A nanobody against a SUF system protein, one step at a time

The surface this nanobody covers is the edge of a β-sheet, together with the helices and loops beside it. It belongs to an FeS assembly SUF system protein from Bacteroidota. All structures and binding outcomes described here come from computation, not from measurement.

The target sequence is: METDEDALAEVVIDKIKLVYDPEIPLNVYDLGLIYRVDINNYDVAITMTLTNPACPSGSEIAGAVKRVIEDIPGVRSTTVRVTFDPPYSPEMMSDAARLELGLL

The starting nanobody is: QVQLQESGGGLVQPGGSLRLSCAASGSIIFISEMGWYRQVPGKERELVATIFNFGGPEFADSARGRFTISRGNAKNTVYLQMNNLKPEDTAVYYCWSDDFSGDSEHTWGQGTQVTVSS

Here is the predicted structure of the unmutated complex.
Amino acid sequence: METDEDALAEVVIDKIKLVYDPEIPLNVYDLGLIYRVDINNYDVAITMTLTNPACPSGSEIAGAVKRVIEDIPGVRSTTVRVTFDPPYSPEMMSDAARLELGLL
Amino acid sequence: QVQLQESGGGLVQPGGSLRLSCAASGSIIFISEMGWYRQVPGKERELVATIFNFGGPEFADSARGRFTISRGNAKNTVYLQMNNLKPEDTAVYYCWSDDFSGDSEHTWGQGTQVTVSS
Repeated sequence: METDEDALAEVVIDKIKLVYDPEIPLNVYDLGLIYRVDINNYDVAITMTLTNPACPSGSEIAGAVKRVIEDIPGVRSTTVRVTFDPPYSPEMMSDAARLELGLL
Repeated sequence: QVQLQESGGGLVQPGGSLRLSCAASGSIIFISEMGWYRQVPGKERELVATIFNFGGPEFADSARGRFTISRGNAKNTVYLQMNNLKPEDTAVYYCWSDDFSGDSEHTWGQGTQVTVSS
């Protein structure tokens, strides 16, 4: 029986990795777009940014993050907030992402 | 609401070492930036080190080479390893995080005293 919020945390992160940026062919987690994740009694809140604040696909990306988390069994609610404070910087990427993009 | 809990401060001799620990409590399972500041009485708080989830650490010049900052297995925990301590490192050390709640908002711990004295 899975009652551990630590297990939910791992699943939430794994689900976020399924969401890709439309301009950069990497998932939003490895790009460093996720600033904060809160889980409180199976209510999940995500604070994230976008690589380009002018991107017309921004609401679609946030919506995709919300949907992949809502599909996790037991999640009661999911909210996603997009912020540009601080603004995104490529130094926020994982080493794997930098390698994939040829920046290492 | 984010709350930060520091531990590991104390009294050491010059040349000694201390390891400070900090954990965020409450609902946070991931926060992308955490770090440490310190304050000597009568002076403003100053950066010691920060670290992002993926990026390498940033250090103040006074800490570089002597201190190491790391994240714990839990992504809401940070450690500061302080080696070769000097009397000028005496200060209250505060855990810090960007809480991403907007407009320059940050979260601070209550602080832990580090005293380096013979």

Numbering is sequential along each chain and follows no antibody scheme. At the start, the binder's CDR1 pairs its backbone with the target strand that runs from Tyr35 to Ile39. CDR2 rests on target Tyr29 and Met92 to Ser94, and CDR3 reaches target Tyr35 and Pro86. Every mutation is in the binder, and each step is built on and compared with the best design so far.

The first step is p.Ile31Leu/p.Asn53Val. Ile31 only grazes target Tyr35 and Arg36, and Asn53 only grazes target Tyr29. Predicted affinity rises, and both mutations are kept. Leu31 now packs against Arg36, while Val53 remains in light contact with Tyr29. Leucine may fit the aliphatic stem of the arginine better, but the two contributions cannot be separated.

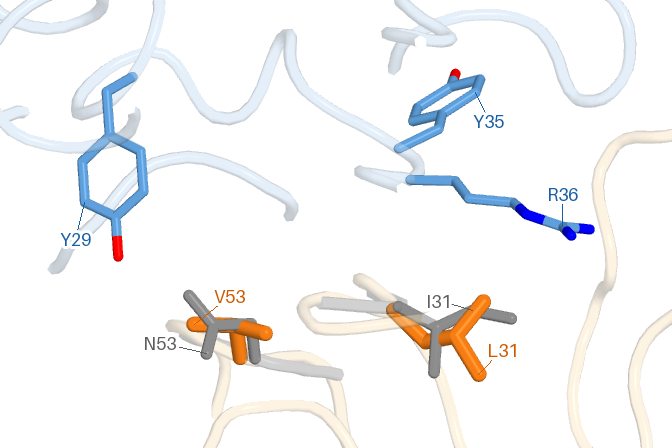
p.Ile31Leu/p.Asn53Val beside target Tyr29, Tyr35 and Arg36, with old side chains gray, new ones orange and target residues blue. Here and below, any dashes link polar atoms that lie close in one sampled model; the description keeps to bonds found in a majority of the models.

Next comes p.Ile29Phe. Ile29 lies against target Ala9, Val37 and Ile39, and its backbone hydrogen bonds to that of Val37. Predicted affinity falls sharply, and the mutation is dropped. No reliable complex emerges. The ring suits a hydrophobic patch chemically, but may be too bulky with the loop arranged as it is.

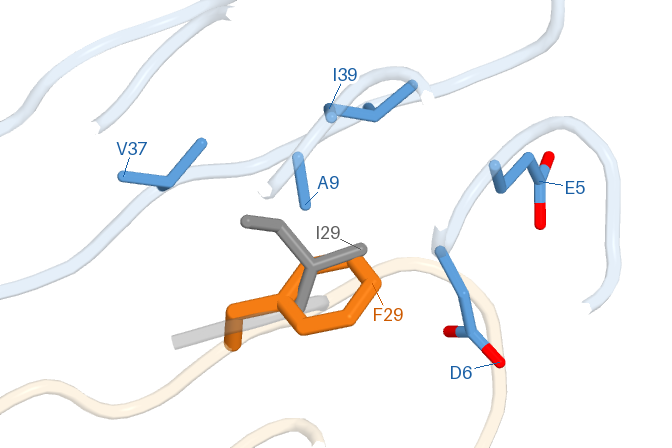
p.Ile29Phe with target Ala9, Val37 and Ile39.

In p.Ser32Gly/p.Phe52Tyr/p.Phe54Ala, the original Ser32 packs and pairs with target Tyr35, Phe52 touches target Met92, and Phe54 covers target Tyr29, Gly32, Met93 and Ser94. Predicted binding is greatly reduced, so none is retained. Tyr52 gains a hydrogen bond to Glu91, but the new glycine keeps only the backbone pairing and Ala54 touches only Ser94. Lost packing may outweigh the new bond.

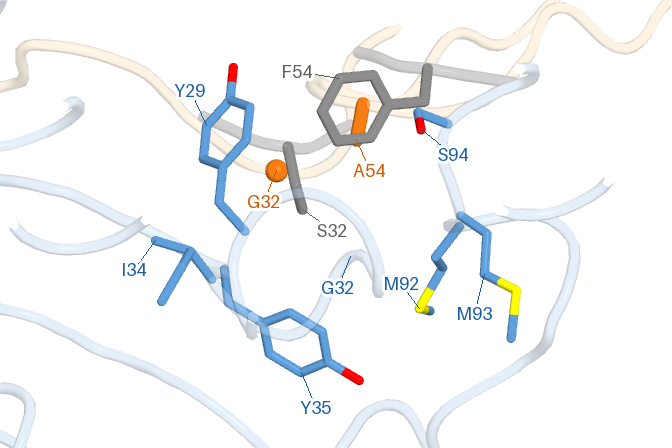
p.Phe54Ala and p.Ser32Gly near target Tyr29, Tyr35, Met93 and Ser94.

The step p.Phe30Met/p.Leu31Tyr changes two neighbours in CDR1. Phe30 spreads over target Tyr29 and Ile34 to Val37, pairing its backbone with Val37, and Leu31 leans on target Arg36. Predicted affinity falls steeply, and the pair is discarded. With the binder's placement uncertain, either the loss of one ring or the addition of another could be responsible.

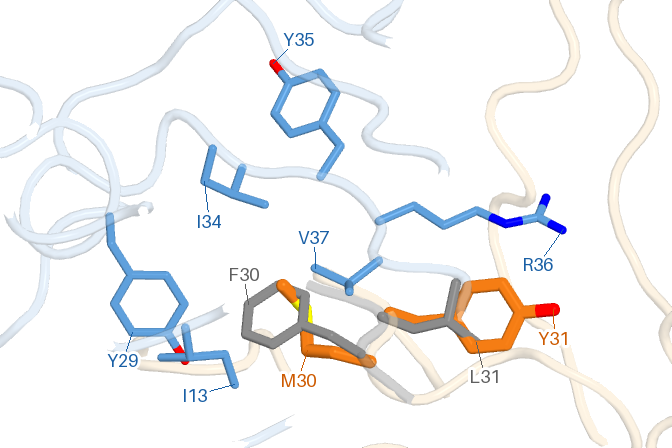
p.Phe30Met/p.Leu31Tyr among target Tyr29, Ile34, Tyr35, Arg36 and Val37.

The single mutation p.Phe30Ser replaces that same broadly packed phenylalanine. Predicted binding is again much reduced, and Phe30 stays. No dependable pose is found. Serine can make the same backbone bonds but covers little nonpolar surface, which suggests that strand pairing here needs the support of the ring.

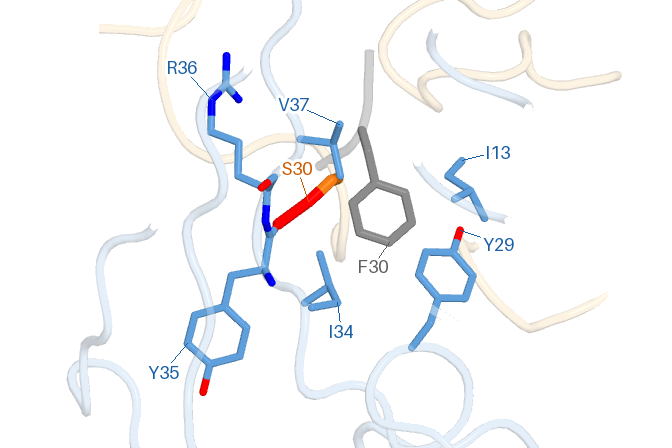
p.Phe30Ser with target Tyr29, Ile34, Tyr35 and Val37.

In CDR3, p.Ser104Asn alters a residue with no consistent target contact. Predicted binding is essentially unchanged, and the serine remains. Asn104 just brushes target Asp85, probably too peripheral a contact to matter.

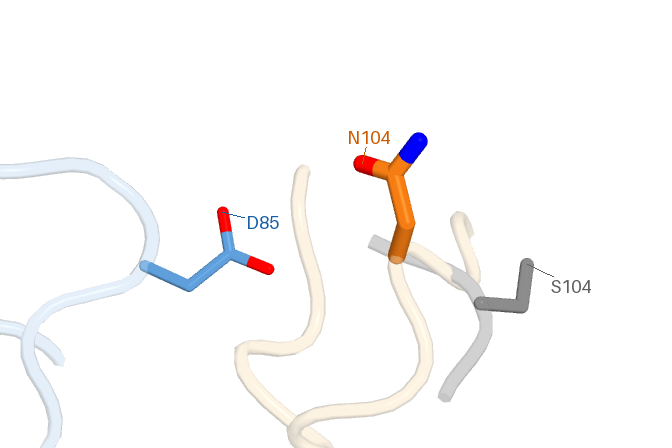
p.Ser104Asn beside target Asp85.

The step p.Ile29Leu/p.Phe100Tyr involves Ile29, on the patch of target Ala9, Val37 and Ile39, and Phe100, on target Tyr35 and Pro86. A large fall in predicted affinity follows, and neither is kept. Leu29 no longer reaches Ile39, while Tyr100 preserves the ring contacts and bonds through its backbone to target Arg81. Poorer filling of the patch is plausible, although the tyrosine may also contribute.

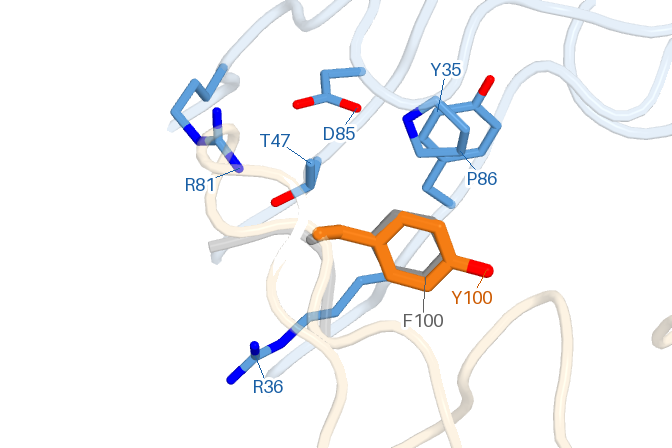
p.Phe100Tyr near target Tyr35, Arg81 and Pro86.

With p.Ile28Ser/p.Ile29Phe/p.Phe54Ala, the residues replaced are Ile28 on target Arg36, Ile29 on the hydrophobic patch, and Phe54 on target Tyr29, Gly32, Met93 and Ser94. Predicted binding is improved, and all three go forward. The binder shifts, and CDR1 changes register along the strand. Phe29 packs on Ala9 and Ile39 and pairs with the Ile39 backbone, while Leu31 takes over the pairing with Val37. Ser28 moves to target Asn40, and Ala54 touches Tyr29 and Ser94. Phe29, unfavourable alone, apparently fits once the accompanying mutations allow this rearrangement.

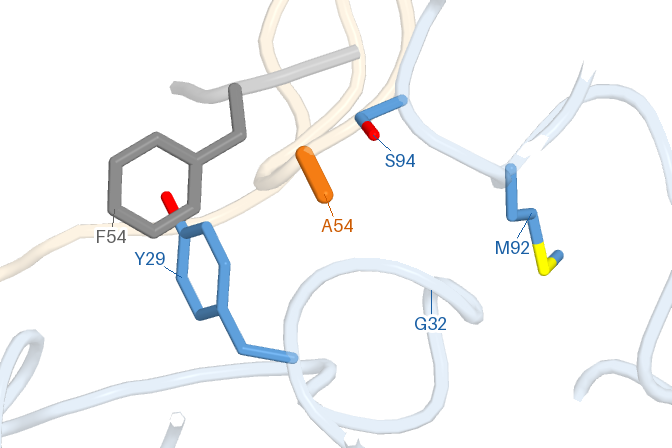
p.Phe54Ala near target Tyr29, Met92 and Ser94, with the old binder laid onto the new pose.

The next step, p.Leu31Arg, acts on the residue now paired with the backbone of target Val37. Predicted affinity falls a long way, and leucine is retained. The complex cannot be modelled reliably. A long, charged side chain is probably ill suited to the nonpolar surroundings of Val37.

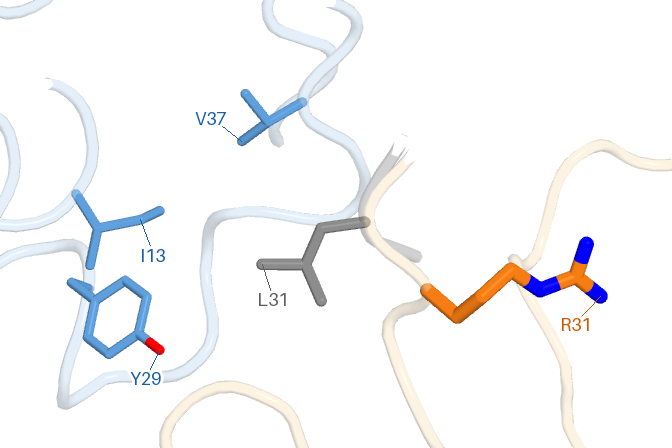
p.Leu31Arg with target Ile13, Tyr29 and Val37.

In p.Ser28Tyr/p.Phe29Ile/p.Gly55Trp, Ser28 starts against target Asn40, Phe29 against target Ala9 and Ile39, and Gly55 in a backbone hydrogen bond with target Met92. Predicted binding is severely reduced, and the set is dropped. There is no trustworthy pose to inspect. Large rings in place of two small residues could cause crowding, but no one mutation can be blamed.

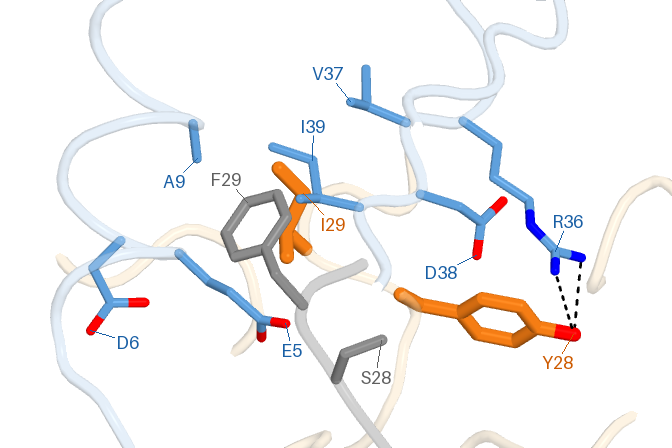
p.Phe29Ile and p.Ser28Tyr near target Ala9, Arg36, Val37 and Ile39.

The pair p.Leu31Ile/p.Ser32His changes Leu31, bonded to the backbone of target Val37, and Ser32, packed on target Arg36. Predicted affinity falls markedly, so both are set aside. The binder's position is again unresolved. Isoleucine served at 31 in the starting pose, so the new register may be less tolerant of it, or histidine may crowd the arginine.

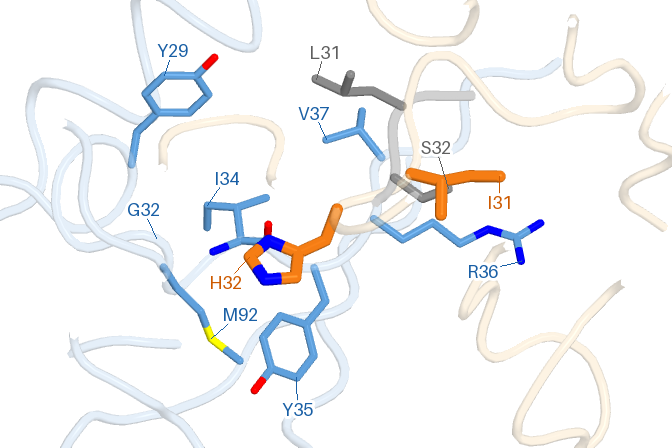
p.Leu31Ile/p.Ser32His with target Tyr35, Arg36 and Val37.

In CDR2, p.Gly56Glu replaces a glycine that skims target Glu91, Met93 and Asp95. The result is a steep fall in predicted affinity, and the glycine stays. No convincing pose forms. A new carboxylate near two acidic residues would be repelled, and the loop may also need glycine's flexibility.

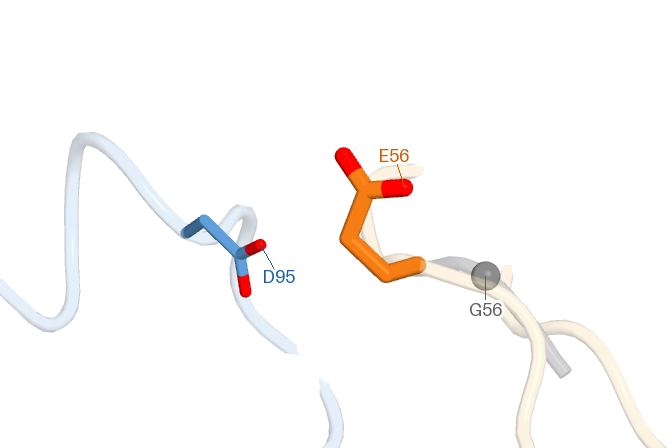
p.Gly56Glu beside target Asp95.

The step p.Gly55Ala/p.Phe100Tyr alters Gly55, paired with target Met92, and Phe100, which now rests on target Tyr35, Arg36, Thr47 and Pro86. Predicted binding is strongly reduced, and neither is carried on. The model offers no secure placement. Both additions are small, a methyl and a hydroxyl, so at least one site seems to have little tolerance.

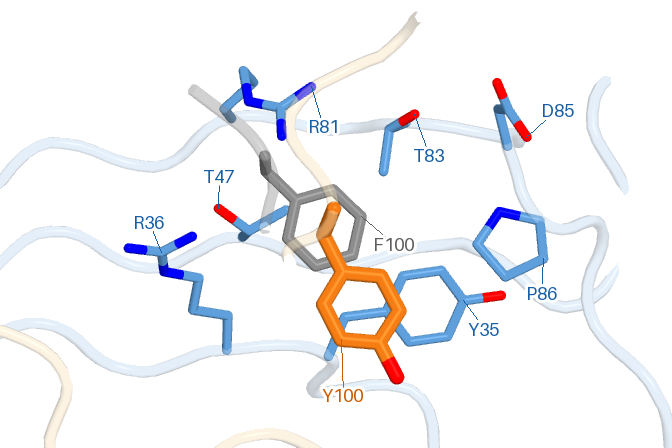
p.Phe100Tyr among target Tyr35, Arg36, Thr47 and Pro86.

In p.Phe52Trp/p.Gly55His, the outgoing Phe52 packs on target Glu91 and Met92, and Gly55 holds the backbone bond to Met92. Predicted affinity falls heavily, and the pair is rejected. Without a clear pose the cause is uncertain, though added bulk may keep CDR2 from approaching the target backbone.

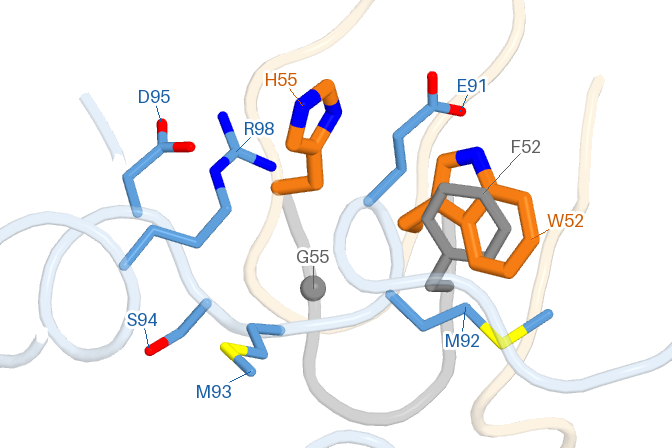
p.Phe52Trp/p.Gly55His near target Glu91, Met92 and Asp95.

The step p.Phe52Leu/p.Ala54Ser changes that same Phe52, along with Ala54, which touches target Tyr29 and Ser94. Predicted binding is far reduced, and both are dropped. Leu52 touches only Met92. Ser54 hydrogen bonds to the Met92 backbone, while Gly55 loses its own bond there. The loop appears to give up packing merely to exchange one hydrogen bond for another.

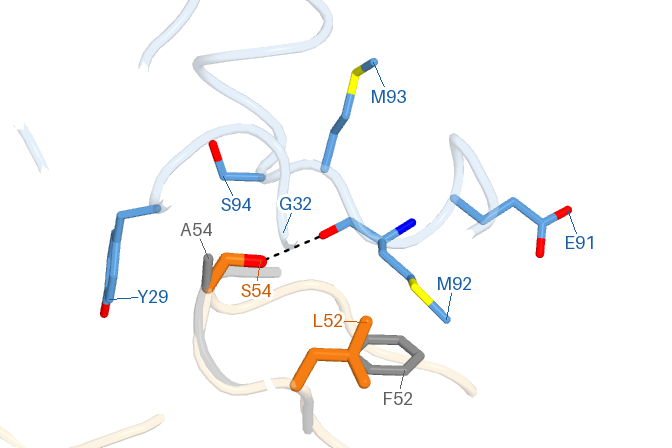
p.Phe52Leu/p.Ala54Ser with target Tyr29, Glu91, Met92 and Ser94.

The reversion p.Ser28Ile replaces the serine lying against target Asn40. Predicted affinity falls sharply, so Ser28 is kept. Ile28 returns to target Arg36, and the backbone bonds from Phe29 to target Ile39 and from Leu31 to target Val37 disappear. Isoleucine seems to pull CDR1 back toward its original register, which suits Phe29 poorly. This would also explain the outcome of p.Ile29Phe alone.

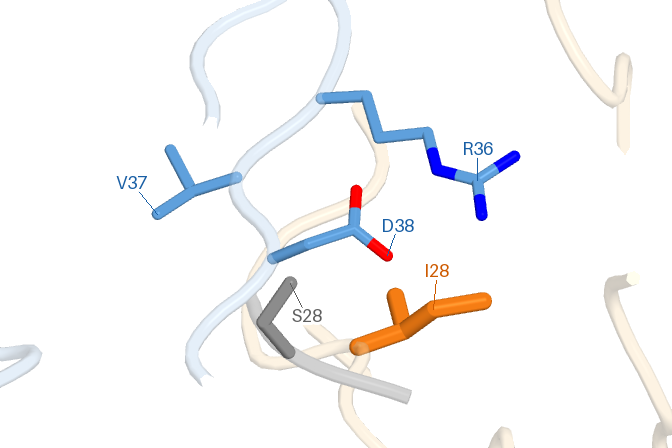
p.Ser28Ile near target Arg36, Val37 and Asp38, with the old binder laid onto the new pose.

The mutation p.Glu33Ile replaces a CDR1 glutamate that makes only glancing contact with target Tyr35. Predicted affinity rises, and the mutation is kept. Ile33 packs on Tyr35 and pairs with its backbone. New hydrogen bonds also link binder Ser27, Ser28 and Ser32 to target Asp38, Glu5 and Arg36, respectively. Isoleucine favours an extended backbone and offers the ring a nonpolar face, so it probably steadies the whole paired segment.

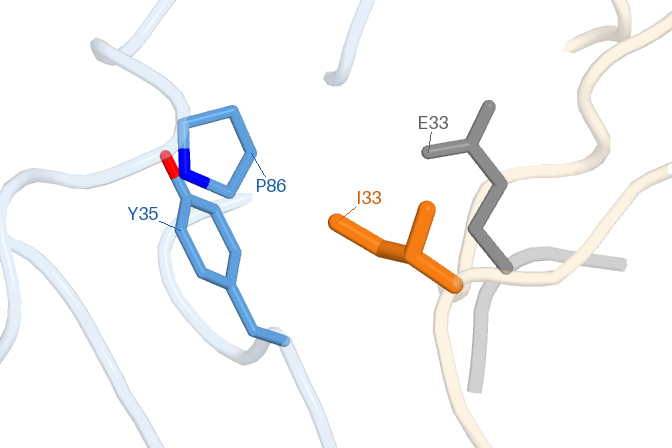
p.Glu33Ile beside target Tyr35 and Pro86.

This is the best design overall, carrying p.Ile28Ser/p.Ile29Phe/p.Leu31 in CDR1 together with Ile33, and Val53 and Ala54 in CDR2. Its interface is modelled with confidence, and its predicted binding is greatly improved over the start.

The final sequence is: QVQLQESGGGLVQPGGSLRLSCAASGSSFFLSIMGWYRQVPGKERELVATIFVAGGPEFADSARGRFTISRGNAKNTVYLQMNNLKPEDTAVYYCWSDDFSGDSEHTWGQGTQVTVSS

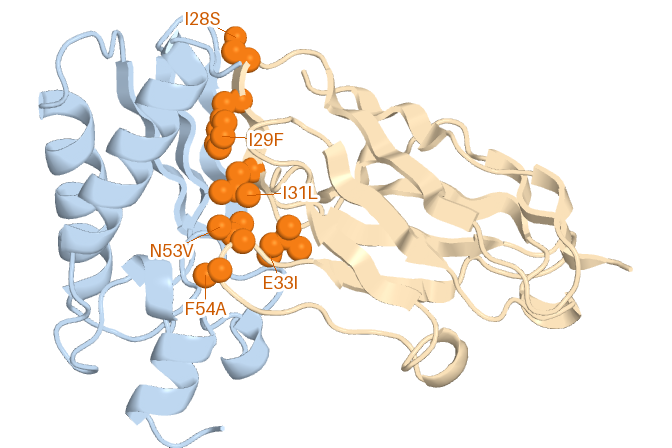
The whole final complex, with the target pale blue, the binder pale orange and side chains that differ from the start as orange spheres.

The predictions favour a binder that extends the target's sheet, with binder positions 29, 31 and 33 paired to target Ile39, Val37 and Tyr35. These positions do best with hydrophobic side chains: phenylalanine, leucine and isoleucine, respectively. Phe29 is favoured only alongside the small, polar Ser28. The binder also keeps Ser32 against target Arg36, and Phe30, whose importance was tested only in the earlier pose.

On either side of the strand, the favoured design places Phe100 on target Tyr35 and Pro86 and Phe52 on target Met92, with compact Val53 and Ala54 against target Tyr29 and glycines at binder positions 55 and 56. The clearest things to avoid in the binder are isoleucine at 28 beside Phe29, serine at 30, arginine at 31 and glutamate at 56. Replacements of Phe52, Gly55 and Phe100 also fare poorly, though they were tried only in combination with other mutations.